# Tuning a helical minibinder against an MmcQ/YjbR protein

The target is a DNA-binding protein of the MmcQ/YjbR family, from the Terrabacteria group. The site of interest runs across several strands and the loops around them, where aromatic side chains sit among lysines and arginines.

Target sequence: MAHPRMYDEDDPLLARVREVCLALPESAEVESWGRPTFRAGKKIFAVYGASGEDSHALIVKPDPAERDALVDDPRFFSPPYFGPSGWLALDLDAAAPDWDEVTELATDSYRQVALVRMLKALDA

The binder is a 67-residue minibinder that meets this surface with two helices.

Starting binder: SEKRRREIEDMADALAQLTLAVKLALSDTVQLLKQGVGLIEAGEIFKDYLEELLKEFVDIVEELAEQ

Folding the sequences together gives this model.
Amino acid sequence: MAHPRMYDEDDPLLARVREVCLALPESAEVESWGRPTFRAGKKIFAVYGASGEDSHALIVKPDPAERDALVDDPRFFSPPYFGPSGWLALDLDAAAPDWDEVTELATDSYRQVALVRMLKALDA
Amino acid sequence: SEKRRREIEDMADALAQLTLAVKLALSDTVQLLKQGVGLIEAGEIFKDYLEELLKEFVDIVEELAEQ
Repeated sequence: MAHPRMYDEDDPLLARVREVCLALPESAEVESWGRPTFRAGKKIFAVYGASGEDSHALIVKPDPAERDALVDDPRFFSPPYFGPSGWLALDLDAAAPDWDEVTELATDSYRQVALVRMLKALDA
Repeated sequence: SEKRRREIEDMADALAQLTLAVKLALSDTVQLLKQGVGLIEAGEIFKDYLEELLKEFVDIVEELAEQ
């Protein structure tokens, strides 16, 4: 059975998330679990949407050095059942998004999962 | 060795990807139950998610083995 769609194709926040995530080397958007996932090759580095909440959240894996500060930031939350996984959700509705910050978060997440050749392309 | 260390870290990352995907699938299944989807249907949906996740995991491992 196909997962119900959990996002709107005309969502302007999704359009901006796509611009950020798809600019990364060899990135691809793959719909999984009714929502856009963004992948470096096969591995996920970002997911748009969270269950049981407003659908305007971006799930990323922050730089470990900055994670503690982000956990205290009210714009971020831990999705249900995630526990201490390293992944956090940014609530894009909580305040007007800082798209430079979103780009840094997406890029930091990408670096943690990307293959060596992808990192070389990013740093070229 | 450096190569062995990298192989172990790559596999750990692949397992972490599987774990992330399982957590999302679990969260979605529970949400469907709260919305009134019956237990049998929710279980079948969750089974379908797990089959997809295992296929994606194998794809990651195959990609790593080709490096």

The structures here are computed rather than measured, so read every effect on binding as a prediction. Each variant is built on, and compared with, the best design so far, called the working design.

## The edge beside target Lys42 and Lys43

Assessed with D13S, the binder is predicted to far outperform the starting design. Binder Asp13, on helix 1, only grazes target Lys43 and Gln112, whereas serine forms a hydrogen bond to Lys43. The binder's far end also settles in, with Leu64 against target Lys43 and Gln67 reaching target Leu115 and Val116. An aspartate near a lysine looks attractive on paper, but a neutral partner seems to fit better here. D13S enters the working design.

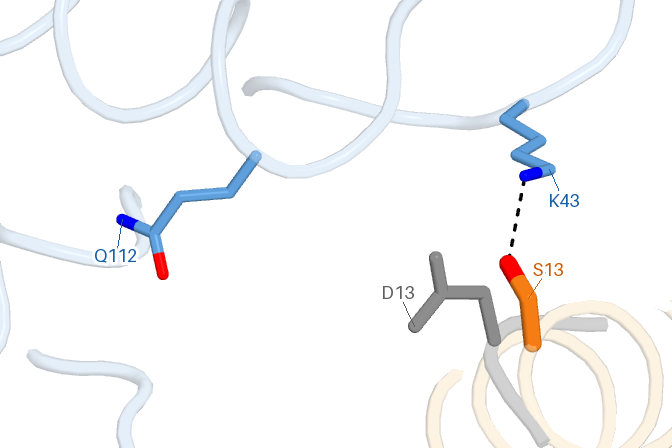
D13S beside target Lys43 and Gln112, with the old side chain in gray, the new one in orange and target residues in blue. Each close-up shows one of several predicted models, with close polar atoms joined by dashes; the description keeps to bonds found in a majority of the models.

After D59H, the binder is expected to bind far more loosely. Binder Asp59, on helix 2, rests against target Lys42, which histidine hardly reaches. Nearby, binder Ile60 leaves target Lys43, and binder Glu63 loses its hydrogen bond to the Lys42 backbone. Replacing a small acid with a mostly neutral ring plausibly loosens this positively charged edge. Asp59 stays.

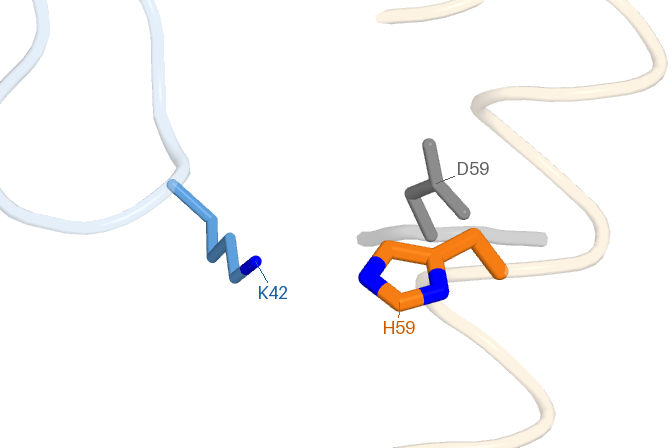
D59H near target Lys42, with the old binder laid onto the new pose.

The L64F variant's predicted affinity for the target falls sharply. Binder Leu64, near the end of helix 2, leans on target Lys43, whose long carbon chain offers a greasy surface. Phenylalanine finds no lasting contact, and the whole binder shifts. The ring may be too bulky to sit where leucine does, and the mutation is dropped.

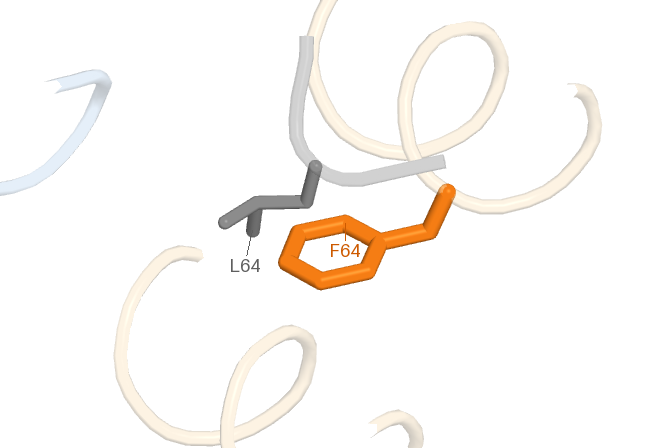
L64F, with the old binder laid onto the new pose and no target residue close enough to be drawn.

## Around target Trp33 and Phe82

In comparison to the working design, the binder carrying K23Q shows a loss of predicted affinity. Binder Lys23, on helix 1, lies against target Phe82 and hydrogen bonds to its backbone, and glutamine does the same. The only contact lost is a distant hydrogen bond from binder Gln67 to the backbone of target Val116, so the local contacts do not explain the result. Lys23 is kept.

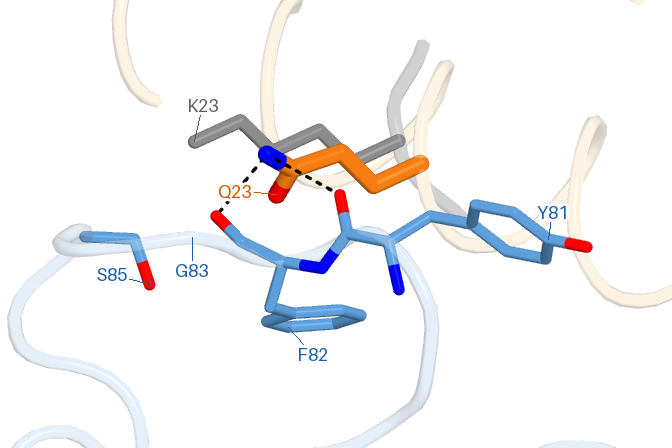
K23Q with target Tyr81, Phe82, Gly83 and Ser85.

With L53F installed, the design is predicted to be a far inferior binder. At position 53 on binder helix 2, both leucine and phenylalanine touch target Trp33. Further along that helix, however, Asp59 and Ile60 come away from target Lys42 and Lys43. The larger ring may keep its place by nudging the helix off its other supports. The working design is unchanged.

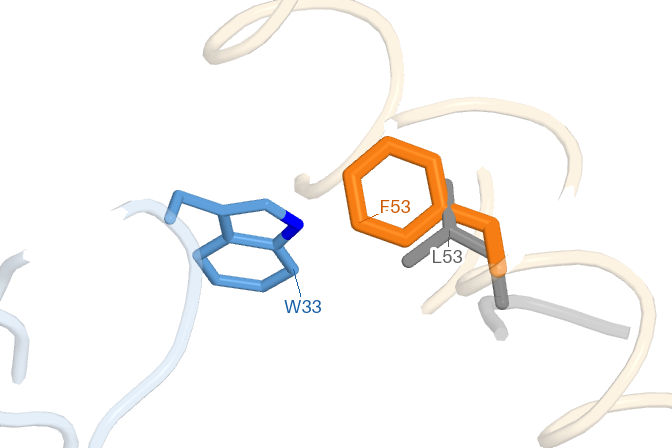
L53F beside target Trp33.

The computed binding outcome for Q31T, set against the working design, is a loss. Binder Gln31, late in helix 1, touches target Gly52, while the shorter threonine touches target Ser51. Other contacts slip, including binder Leu53 on target Trp33. Threonine branches close to the backbone and is less comfortable in a helix, which may contribute. Gln31 remains.

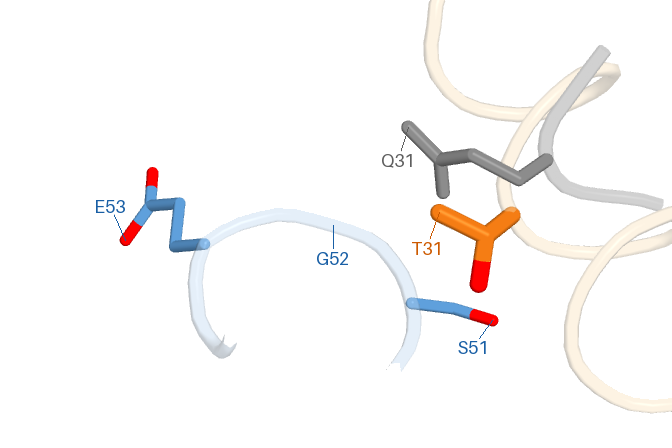
Q31T with target Ser51, Gly52 and Glu53.

Assessed with Q17M/K34R, the binder is predicted to fall far short of the working design. Both mutations lie on helix 1. Binder Gln17 nestles against target Lys43 and Ile44 and hydrogen bonds to the Ile44 backbone, while binder Lys34 has no steady partner. The variant cannot be placed reliably on the target. Methionine's inability to replace that hydrogen bond is a reasonable suspect, but the two effects cannot be separated. Neither mutation is kept.

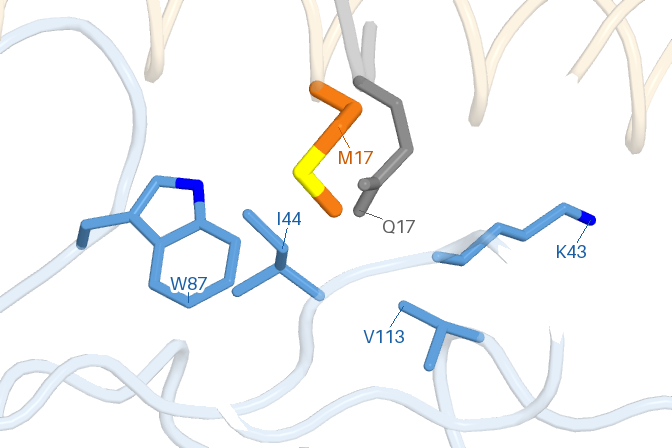
Q17M with target Lys43, Ile44, Trp87 and Val113.

After L20I, the binder is expected to hold the target much more weakly. Binder Leu20, in the middle of helix 1, fits into a hydrophobic patch formed by target Ile44, Phe82 and Trp87. Isoleucine instead meets target Tyr81 and Phe82, and binder Ser13 and Lys23 lose their hydrogen bonds to the target. The two side chains are isomers, so the patch appears to care about shape as well as greasiness. Leu20 stays.

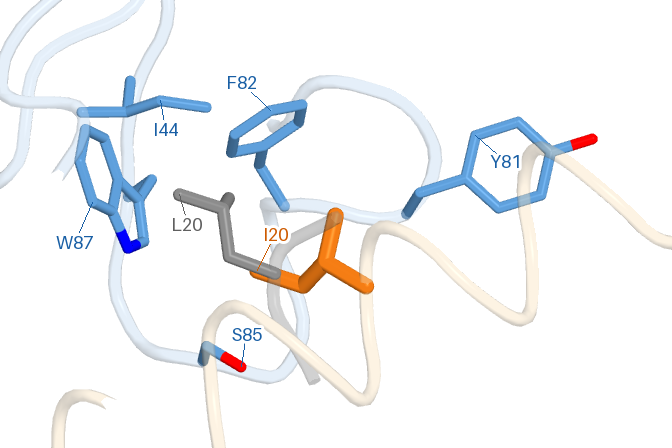
L20I among target Ile44, Tyr81, Phe82, Ser85 and Trp87.

## Helix 2 over target Trp33 and Arg39

The L53I variant's predicted affinity holds about steady. Isoleucine keeps binder Leu53's contact with target Trp33, although binder Asp28 parts from target His3. The same swap that is costly at position 20 is tolerated here, suggesting a less exacting fit. With no clear gain, it is not carried forward.

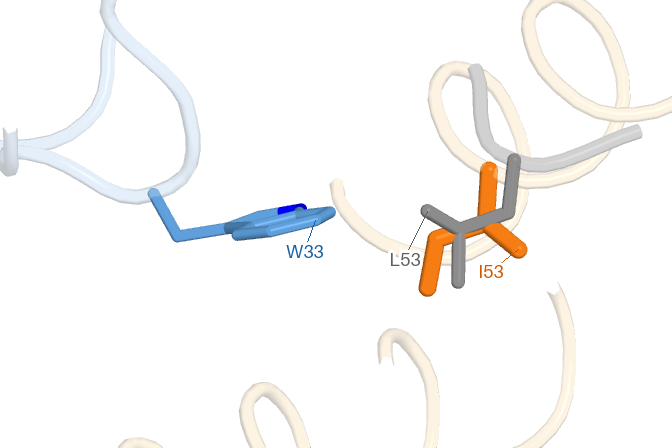
L53I beside target Trp33.

Compared with the working design, the binder carrying L53A/E56L shows a large gain in predicted affinity. Alanine at binder position 53 all but gives up leucine's contact with target Trp33. One turn along, binder Glu56 had formed a salt bridge with target Arg39, and leucine there packs against target Ile44 instead. Hydrophobic packing may be worth more than an exposed charge pair, and the small alanine may make room for it, though neither mutation is tested alone. Both join the working design.

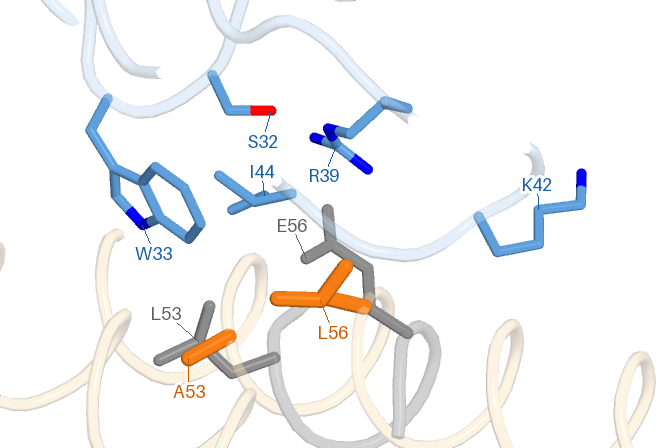
L53A/E56L with target Ser32, Trp33, Arg39, Lys42 and Ile44.

## Along the binding face of helix 1

With Q17K installed, the design is expected to be a much poorer binder. Binder Gln17's contacts with target Lys43 and Ile44 vanish, and the binder adopts a different pose in which the new lysine touches target Ala2. Lysine lacks glutamine's amide and would bring positive charge close to target Lys43. Together with the methionine variant, this suggests that the amide's bond to the target backbone helps position the helix. Gln17 is retained.

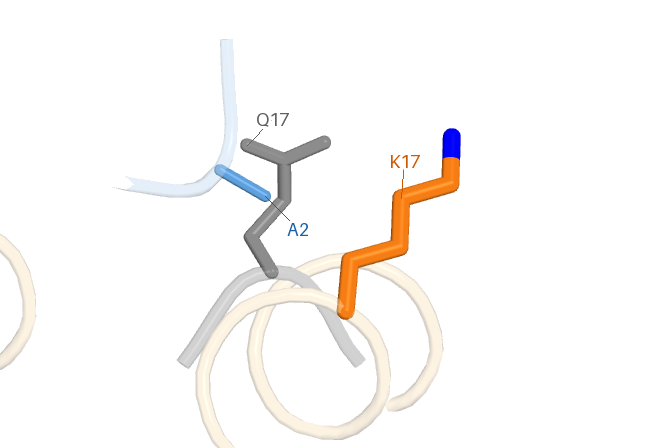
Q17K near target Ala2, with the old binder laid onto the new pose.

The modelled binding outcome for L26I, relative to the working design, is a wash. Either side chain at binder position 26 rests on target Tyr81. Nearby, binder Ser27 gains a hydrogen bond to the backbone of target Pro80, while binder Lys23 loses one to the Tyr81 backbone. The tyrosine seems content with either hydrophobic shape, and Leu26 stays.

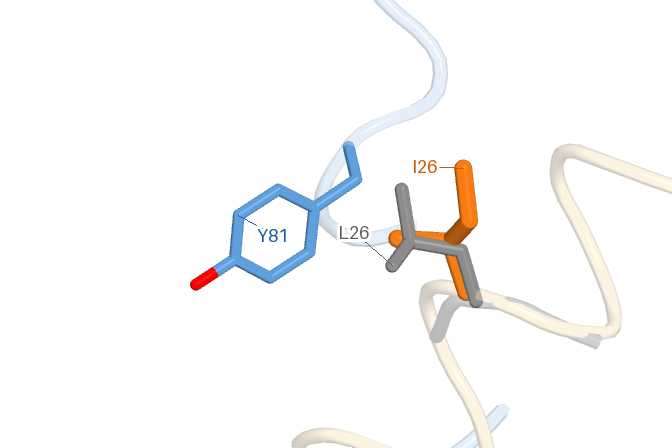
L26I beside target Tyr81.

Assessed with S27A/I45E, the binder is predicted to underperform the working design by a wide margin. Binder Ser27 hydrogen bonds to target Ser51, and binder Ile45, on helix 2, just brushes target His3. No dependable bound arrangement emerges for the variant. Losing the hydroxyl could matter, as could putting a charge where isoleucine may support the binder's fold, but the pair leaves the cause open. Both mutations are discarded.

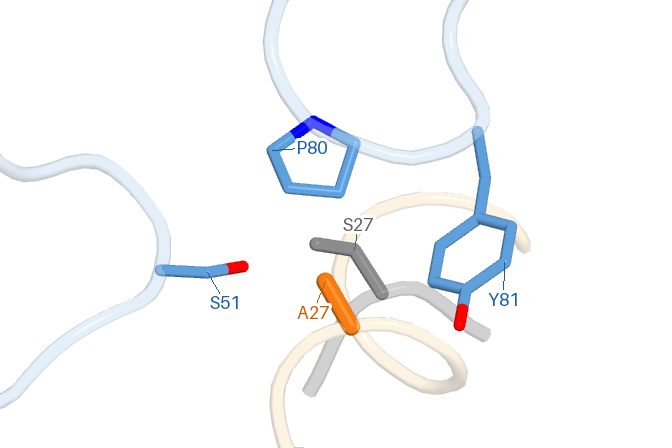
S27A with target Ser51, Pro80 and Tyr81.

After L20R, binding is predicted to be far looser. Binder Leu20 sits among target Ile44, Phe82 and Trp87, but with arginine the binder has no trustworthy placement at all. Burying a long, charged side chain in that hydrophobic patch is probably too costly. As with isoleucine, the working design keeps its leucine.

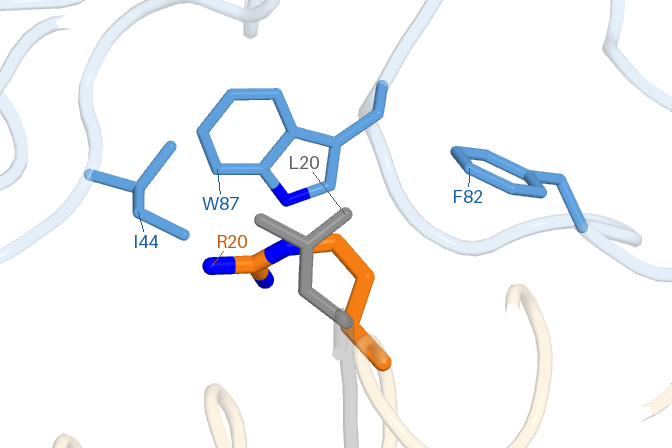
L20R with target Ile44, Phe82 and Trp87, the variant laid onto the earlier design's pose.

The D28S variant's computed affinity for the target increases. Binder Asp28 forms a salt bridge with target Arg35. Serine holds on to Arg35 through a hydrogen bond, bonds to the backbone of target Trp33, and tucks against target Met6 and Trp33. Its neighbors rearrange too: binder Ser27 switches from target Ser51 to Arg35, and binder Gln31 and Leu32 reach target Met6 and Pro4, respectively. The smaller, neutral side chain seems to let this end of the helix sit more snugly. D28S is carried forward.

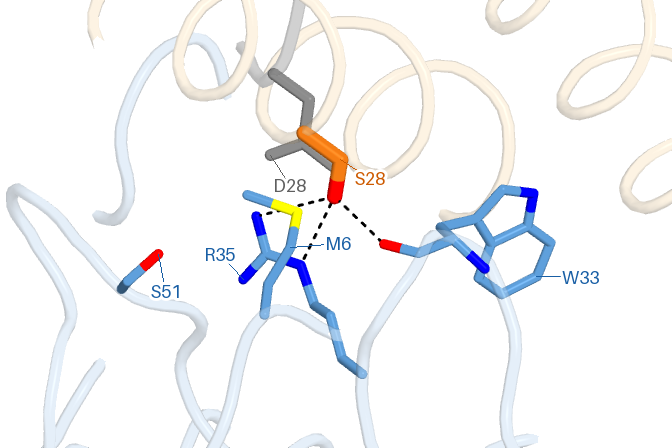
D28S with target Met6, Trp33, Arg35 and Ser51.

Next to the working design, the binder carrying S13Q/V30M shows essentially no change in predicted affinity. Glutamine at binder position 13 preserves serine's hydrogen bond to target Lys43 and adds some packing against it. Methionine at binder position 30 lies on target Tyr81, just as valine does. Each replacement appears to do its predecessor's job, although offsetting effects cannot be excluded. Neither is adopted.

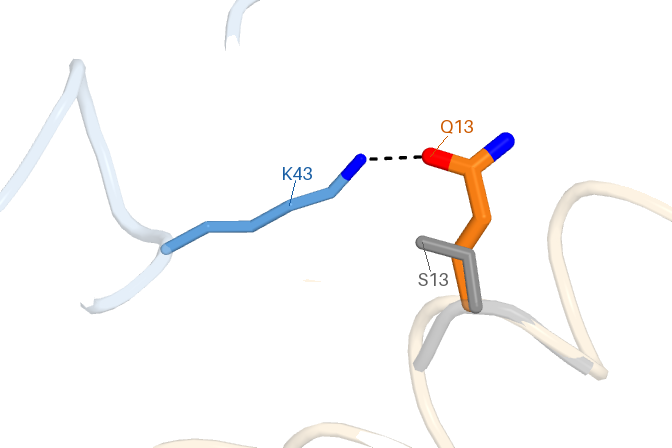
S13Q beside target Lys43.

## The whole interface

The best design overall carries D13S/D28S/L53A/E56L. It is predicted to bind far better than the starting design, and its interface is modelled with confidence.

Final binder: SEKRRREIEDMASALAQLTLAVKLALSSTVQLLKQGVGLIEAGEIFKDYLEEALKLFVDIVEELAEQ

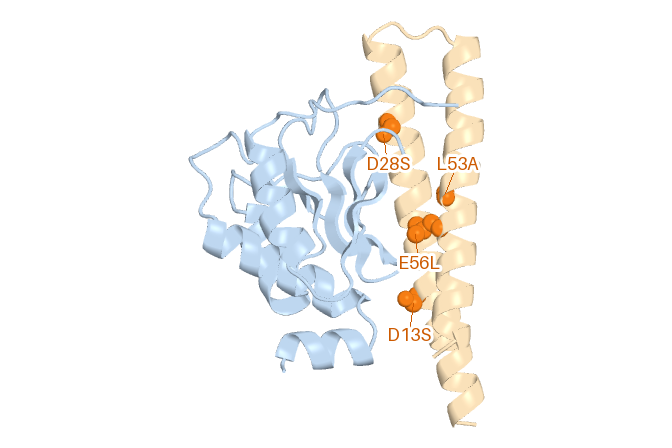
The final complex, with the target in pale blue, the binder in pale orange and the side chains that differ from the start as orange spheres.

At the center of the interface, the predictions favor a precisely fitted helix 1. Binder position 20 calls for leucine against target Ile44, Phe82 and Trp87, and position 17 for a glutamine that bonds to the Ile44 backbone. Binder Ala21 and Leu24 cover target Trp33, though neither is varied here. Lysine is preferred to glutamine at binder position 23, and glutamine to threonine at 31. Positions 26 and 30, facing target Tyr81, accept the other hydrophobic side chains tried.

Around that center, the predictions do not simply reward matching the target's positive charges with acids. Neutral hydrogen-bonding side chains fare better than aspartate at binder positions 13 and 28, and leucine at 56, paired with alanine at 53, beats the arrangement with a salt bridge. Beside target Lys42 and Lys43, however, binder Asp59 is worth keeping, along with Leu64.

The changes to avoid, by these predictions, are phenylalanine at binder position 53 or 64, histidine at 59, a positive charge at 17 or 20, and even the modest reshaping of Leu20 into isoleucine.